# Mutating a minibinder against YrbA

The target is the YrbA protein from Oceanospirillaceae.

Target sequence: MQTCEVETIIQAAMPEADIDVSGEECNFTVAIISERFEGQNLMQRQKGVLALFEEPLKTGRLHALTIKAFTPAQYAEMQNTFLVQLES

Starting binder sequence: EVSLEEAKELLKALVENDGKPVRKKTKDGRTLLAIPFGEDDDGKIVAIIVEDENGEPIDVTIFNLAALLQ

A model of the two together, with the target as the first chain:
Amino acid sequence: MQTCEVETIIQAAMPEADIDVSGEECNFTVAIISERFEGQNLMQRQKGVLALFEEPLKTGRLHALTIKAFTPAQYAEMQNTFLVQLES
Amino acid sequence: EVSLEEAKELLKALVENDGKPVRKKTKDGRTLLAIPFGEDDDGKIVAIIVEDENGEPIDVTIFNLAALLQ
Repeated sequence: MQTCEVETIIQAAMPEADIDVSGEECNFTVAIISERFEGQNLMQRQKGVLALFEEPLKTGRLHALTIKAFTPAQYAEMQNTFLVQLES
Repeated sequence: EVSLEEAKELLKALVENDGKPVRKKTKDGRTLLAIPFGEDDDGKIVAIIVEDENGEPIDVTIFNLAALLQ
């Protein structure tokens, strides 16, 4: 699978989300930023995204999927702390 | 982040431990927890959870166990 295919699948299910896909060779890391994750715990967020990729995972077209689900507030807090420090 | 080799080793340990949770400490001081992740099969879908030093989950990776171990 390619990163664009992964992004397309998620975007179709979560049109409001900001999505960043990285990785290669069927092993991908996905950052998803959406207000829909507010009030959900880690496992609820993971199960929701897993459902979109159940077939590729079971068939082996996708070997590994790391999902990082944030609310916009959580993402902004994380970027503000670490990304700025690394750049300066 | 979990390296592919660390993931394979931990998932092999999960199988040898009869699917019971397995923990391994990384060089960074974080803990990796491997568990079965799926409700209706015999453990083909598994998760590795990354926990910080306080045991709080900060990341999850989902694997097809058969595809990864081939």

All structures and binding effects described here are predicted rather than measured.

1. L4M, D59E and I62W versus the starting design: predicted binding is stronger. In the binder's fourth strand, Ile62 pairs backbone to backbone with target Leu65. Trp62 keeps that pairing, lies against target Met43, Gln46, Leu50 and Ile67, and hydrogen-bonds to Gln46. Binder residue 59 trades a salt bridge with target Lys68 for contact with Thr66, while binder Met4 makes no lasting contact. The large indole, spanning a target helix and strand, probably supplies the gain, although it is not tested alone. This variant becomes the baseline.

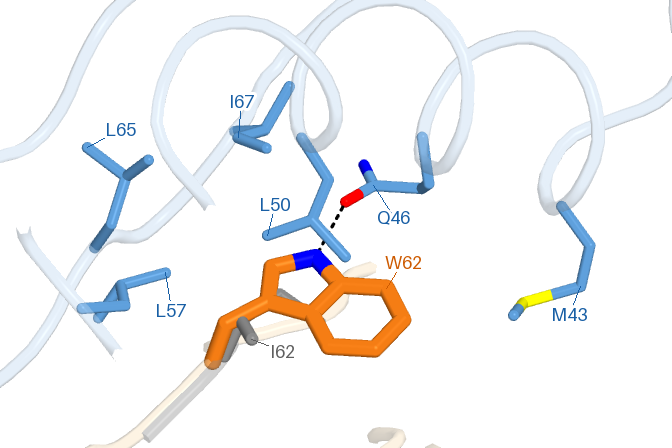
I62W, with the old side chain in gray, the new one in orange, and target residues including Met43, Gln46, Leu50 and Ile67 in blue. In every panel, a dashed line is a polar contact in that particular model; the text counts only contacts that most of the models share.

2. F37M, E59K, T61Y and F63W, applied to the baseline, yield a far looser predicted binder. In the baseline, binder Phe37 rests on target Leu50, binder Glu59 and Thr61 meet target Thr66, and binder Phe63 covers target Ala64. The variant cannot be placed reliably on the target, so no particular contact can be blamed. The baseline stands.

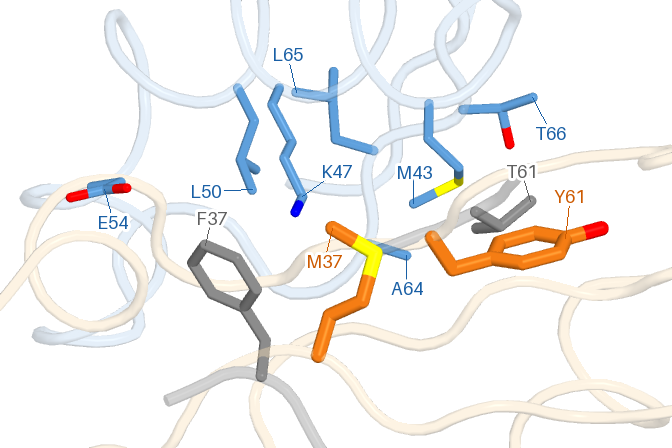
F37M and T61Y, laid onto the baseline's pose, near target Leu50, Glu54 and Thr66.

3. Benchmarked against the baseline, the K8R, F37H, I48V and L68I variant ranks higher for predicted binding. His37, in a binder loop, preserves the phenylalanine's contact with target Leu50 and adds a hydrogen bond to Glu54. A polar ring plausibly suits this spot, where a hydrophobic side chain adjoins an acidic one. Binder Ile68 only grazes target His63, and binder Arg8 and Val48 do not engage the target. All four mutations carry forward.

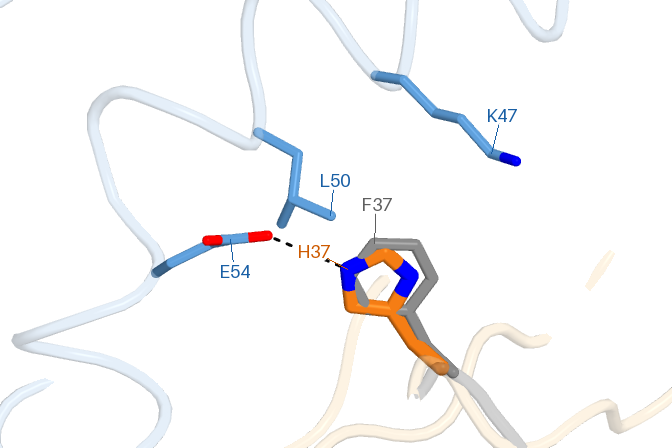
F37H beside target Lys47, Leu50 and Glu54.

4. N54D, E59D and W62I versus the baseline: predicted binding is much weaker. Binder Ile62 keeps its backbone pairing and touches target Leu50 and Leu57, but gives up Met43, Gln46 and Ile67. Binder Asp59 regains the salt bridge to target Lys68, and binder residue 54 stays out of contact. The salt bridge appears to be poor compensation for the indole, and the variant is dropped.

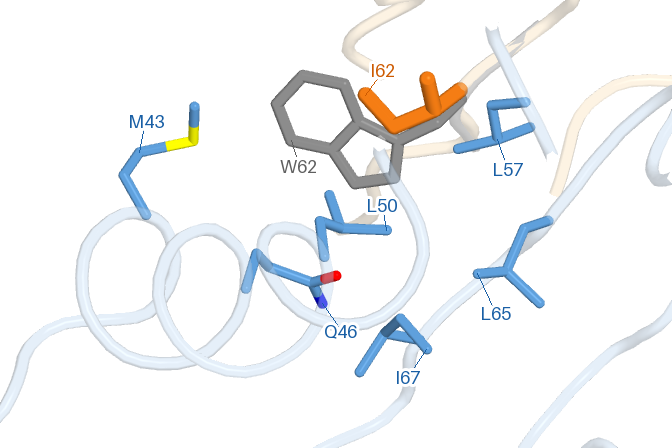
W62I among target Met43, Gln46, Leu50, Leu57 and Ile67.

5. I58A, W62K, A67E and I68V yield a far looser binder in the prediction. No trustworthy pose emerges. Lysine would put a charge on the largely hydrophobic patch covered by binder Trp62, a likely penalty, though the other mutations also alter residues bordering target Leu42 and His63. None is kept.

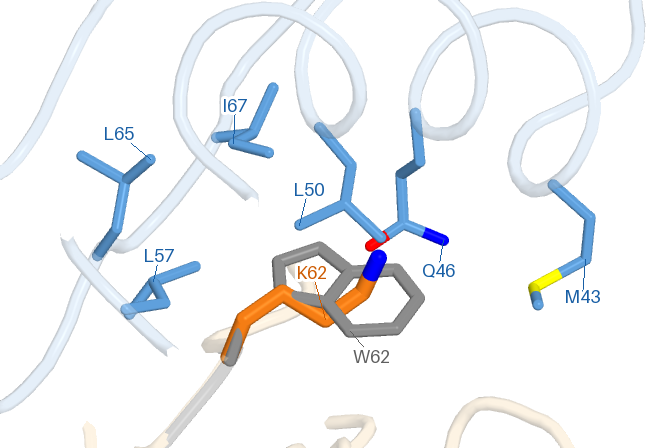
W62K with target Met43, Gln46, Leu50 and Ile67.

6. Set against the baseline, the T26D, E39D and D41P variant ranks about equally for predicted binding. These first-strand and loop positions have no stable target contact before or after. New contacts elsewhere, from binder Lys44 to target Lys58 and binder Asn64 to target Gly60, bring no evident benefit. The baseline is unchanged.

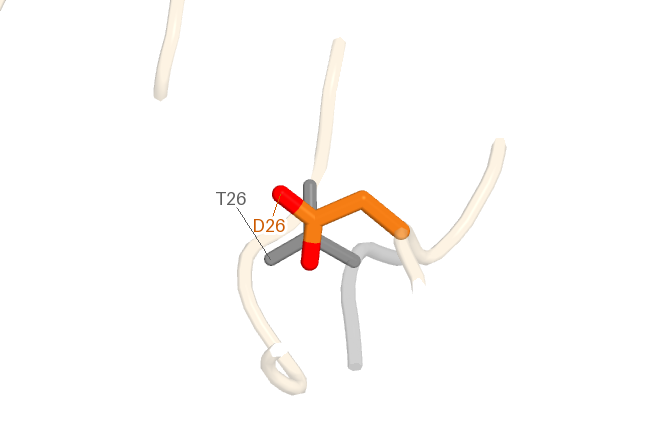
T26D, with no target residue near enough to draw.

7. E1S, K20R and E39D versus the baseline: predicted binding is stronger. All three lie in binder loops, and neither the old nor the new residues hold a contact with the target, so the contacts do not explain the gain. This variant becomes the baseline.

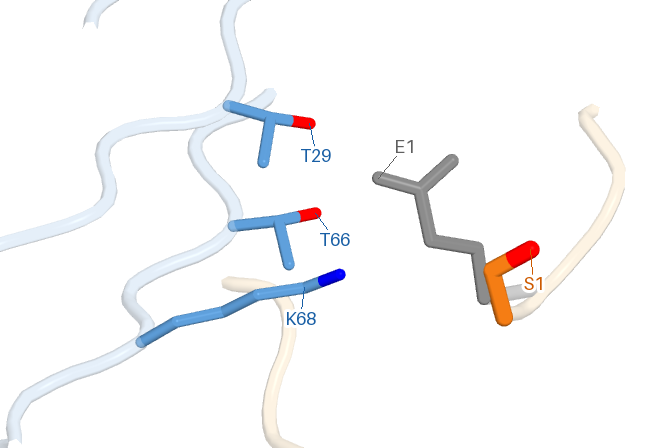
E1S, shown with target Thr29, Thr66 and Lys68.

8. I58V, E59W, N64S and I68R, applied to the new baseline, yield a much looser predicted binder. Like asparagine, binder Ser64 hydrogen-bonds to the backbones of target Leu57 and His63, and binder Trp59 lies across target Thr66 and Lys68. Binder residues 58 and 68 lose only glancing contacts with target Leu42 and His63. These modest differences do not account for so large a loss. The variant is discarded.

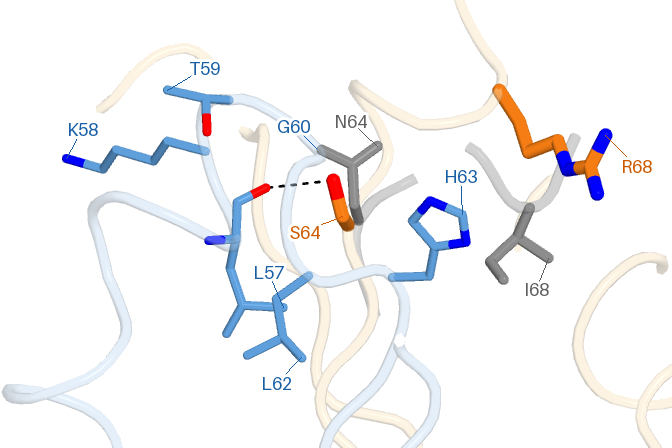
N64S and I68R by the target segment from Leu57 to His63.

9. Benchmarked against the baseline, the E9R, D41P and E53K variant ranks about equally for predicted binding. The mutations, in the binder's first helix and loops, shift its charge in the positive direction without contacting the target. Charge at these sites seems to matter little, and the baseline stays.

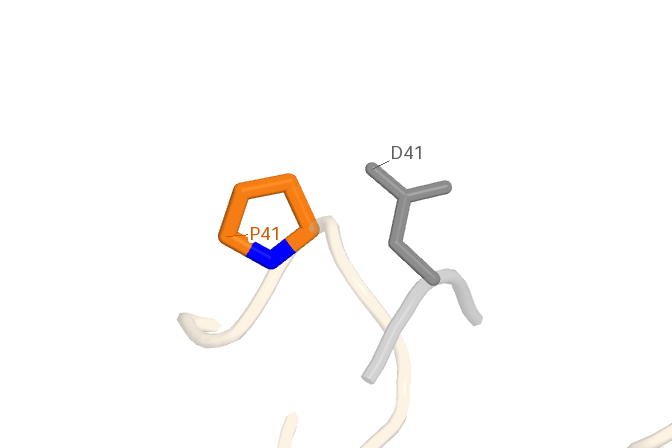
D41P, with the baseline binder laid onto the new pose and no target residue in range.

10. E5A, D28K and I35M versus the baseline: predicted binding is essentially equivalent. None of these positions, in the binder's first helix, a loop and the second strand, engages the target. Binder Pro57 gains a contact with target Leu42 to no apparent effect, and the mutations are left behind.

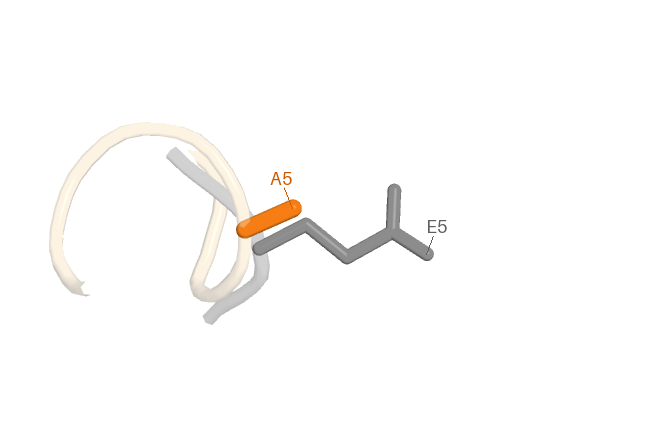
E5A, with no target residue close enough to show.

11. I49Q, V60I, T61D and A67M are predicted to yield a far looser binder. In the baseline, binder Ile49, Val60 and Ala67 lean on target Met43, Gln46 and His63 respectively, and binder Thr61 hydrogen-bonds to target Thr66. A polar group beside the methionine or a charge in the paired strand could be costly, but without a dependable pose these remain conjectures. The baseline is retained.

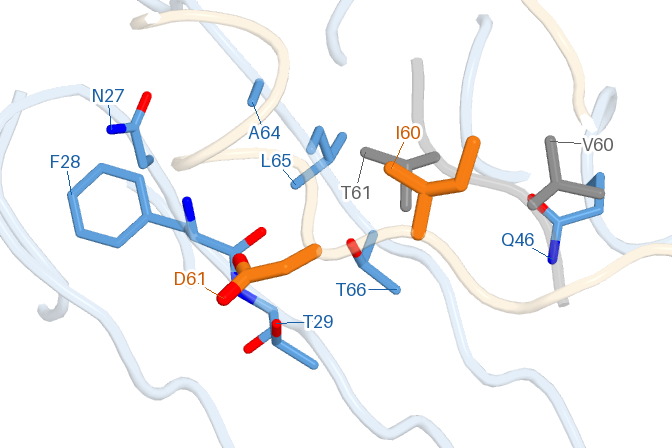
V60I and T61D, laid onto the baseline's pose, near target Gln46, Ala64 and Thr66.

12. Compared with the baseline, the D40E, D41P and E53K variant ranks about the same for predicted binding. The longer Glu40 reaches from a binder loop to form a salt bridge with target Lys58, while the other mutated residues remain unengaged. Exposed ion pairs often gain little over separate hydration of their charges, which may apply here. The variant is not adopted.

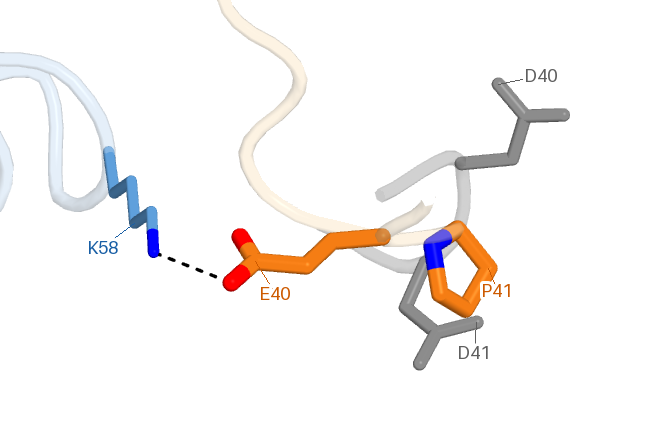
D40E and D41P near target Lys58, with the baseline binder laid onto the new pose.

13. H37F, G43S, F63I and N64G versus the baseline: predicted binding is weaker. Binder Phe37 still meets target Leu50 but cannot hydrogen-bond to Glu54. Binder Gly64 keeps the backbone pairing with target His63 but loses the bond to the Leu57 backbone. Binder Ile63 merely brushes target Ala64 and nearby residues, and binder residue 43 loses a faint contact with target Lys58. Any of these losses may contribute, and the baseline holds.

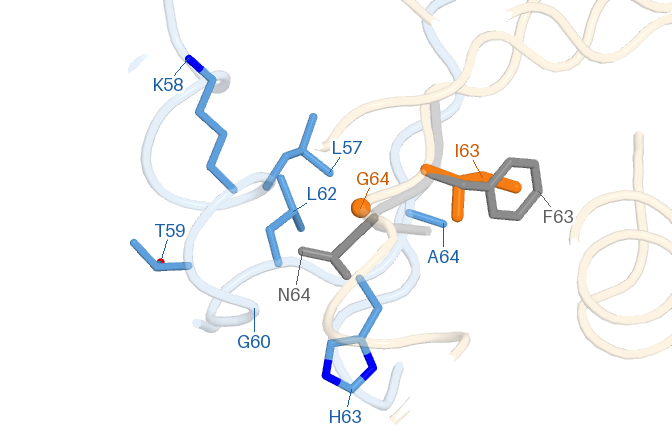
N64G and F63I beside target Leu57, His63 and Ala64.

14. G43D, T61H and W62V yield a much looser predicted binder. Binder His61 preserves the hydrogen bond to target Thr66, although binder Glu59 loses touch with that residue and binder Asp43 is out of contact. Binder Val62, like isoleucine earlier, reaches target Leu50 and Leu57 but not Met43, Gln46 or Ile67. This again suggests that a short branched side chain cannot replace the indole. The variant is set aside.

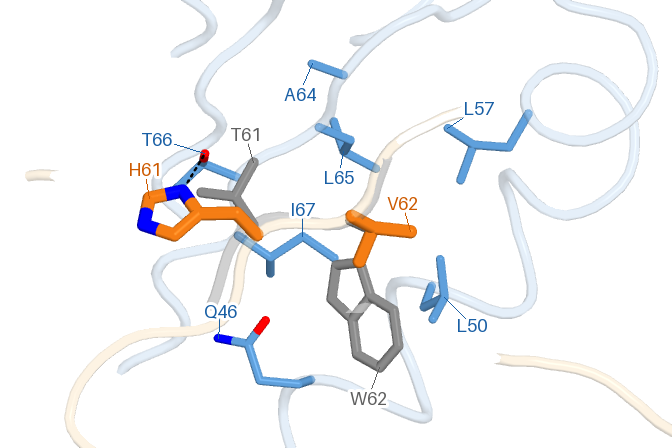
W62V and T61H with target Gln46, Leu50, Leu57 and Thr66.

15. Benchmarked against the baseline, the G43P, K44A and E53K variant ranks about equally for predicted binding. Binder residue 43 gives up its light touch on target Lys58, and binder Ala44 settles against that lysine instead. Binder Lys53 makes no contact. These loops appear tolerant of such exchanges, and the baseline remains.

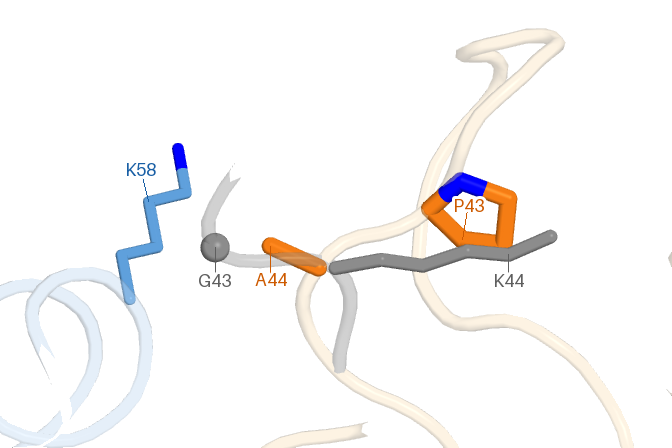
K44A and G43P next to target Lys58.

16. E59L, V60Y, T61Y and A67N versus the baseline: predicted binding is roughly equivalent. Binder Tyr60 extends the valine's contact with target Gln46 to Leu42 and Met43, and binder Asn67 adds a hydrogen bond to target His63. In exchange, binder Tyr61 loses the hydrogen bond to target Thr66, binder Leu59 only skims the target, and binder Trp62 swaps packing against target Met43 for Leu65. Gains and losses may cancel, and nothing carries forward.

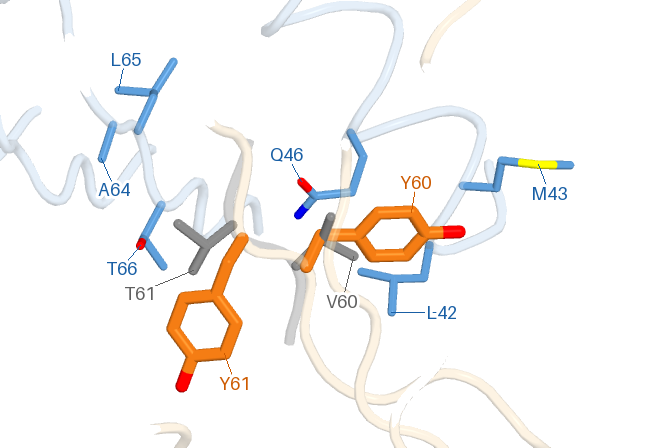
V60Y and T61Y near target Leu42, Met43, Gln46 and Thr66.

17. G43Y, T61Y, N64W and I68S, applied to the baseline, yield a far looser predicted binder. Binder Trp64 spreads over target Leu57, Gly60 and His63 but forfeits the hydrogen bond to the Leu57 backbone. Binder Tyr43 and Ser68 make no lasting contact. Binder Tyr61 lacks the bond to target Thr66, and binder Trp62 leaves target Met43, but variant 16 tolerates those losses. Position 64 is therefore a plausible, unproven cause. The baseline is kept.

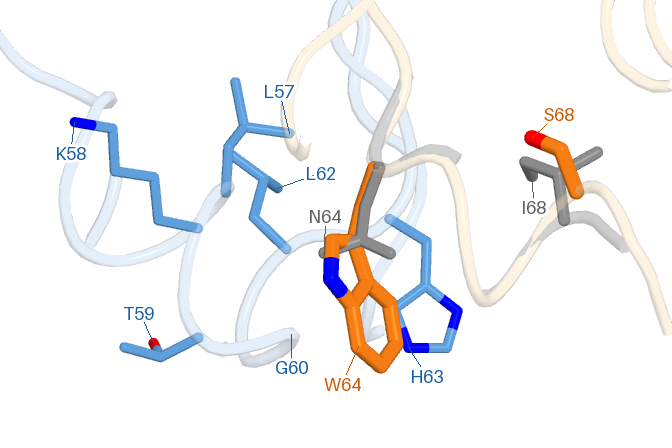
N64W and I68S by target Leu57, Gly60 and His63.

The best design is variant 7, which accumulates E1S, L4M, K8R, K20R, F37H, E39D, I48V, D59E, I62W and L68I. It is predicted to bind far better than the starting design, and its interface is modelled with confidence.

Final binder sequence: SVSMEEARELLKALVENDGRPVRKKTKDGRTLLAIPHGDDDDGKIVAVIVEDENGEPIEVTWFNLAAILQ

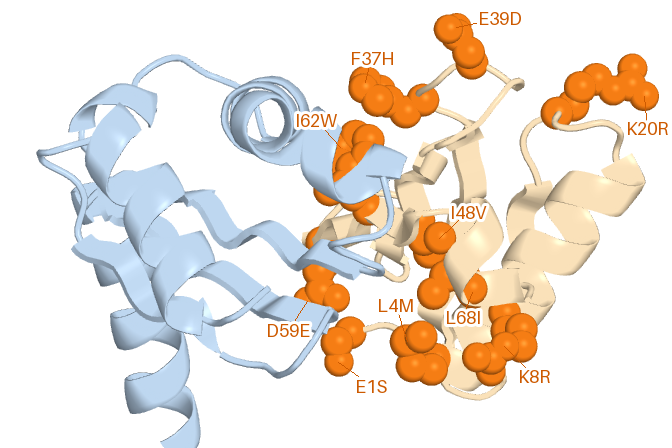
The whole final complex, with the target in pale blue, the binder in pale orange and side chains that differ from the start as orange spheres.

The predictions favor a binder whose fourth strand pairs, through the backbones of residues 62 and 64, with target Leu65 and His63. At binder position 62 they favor tryptophan, broad enough to cover target Met43, Leu50 and Ile67 while hydrogen-bonding to Gln46. At position 64 they favor asparagine, bonded to the backbone of target Leu57, although a serine variant keeps that bond and still fares badly. At position 37 they favor histidine, a polar ring that serves both target Leu50 and Glu54. These preferences are inferences, since every variant combines several mutations.

Around this core, hydrophobic binder residues Ile45, Ile49 and Phe63 rest on target Leu57, Met43 and Ala64 respectively. Binder positions 59 to 61 and 67 accept at least one quite different set of side chains, though other combinations involving them do poorly. The changes to avoid are a smaller or charged residue at position 62 and replacement of Asn64 with glycine, serine or tryptophan. Variants that add a salt bridge to target Lys58 or reverse charges away from the interface bring no predicted gain.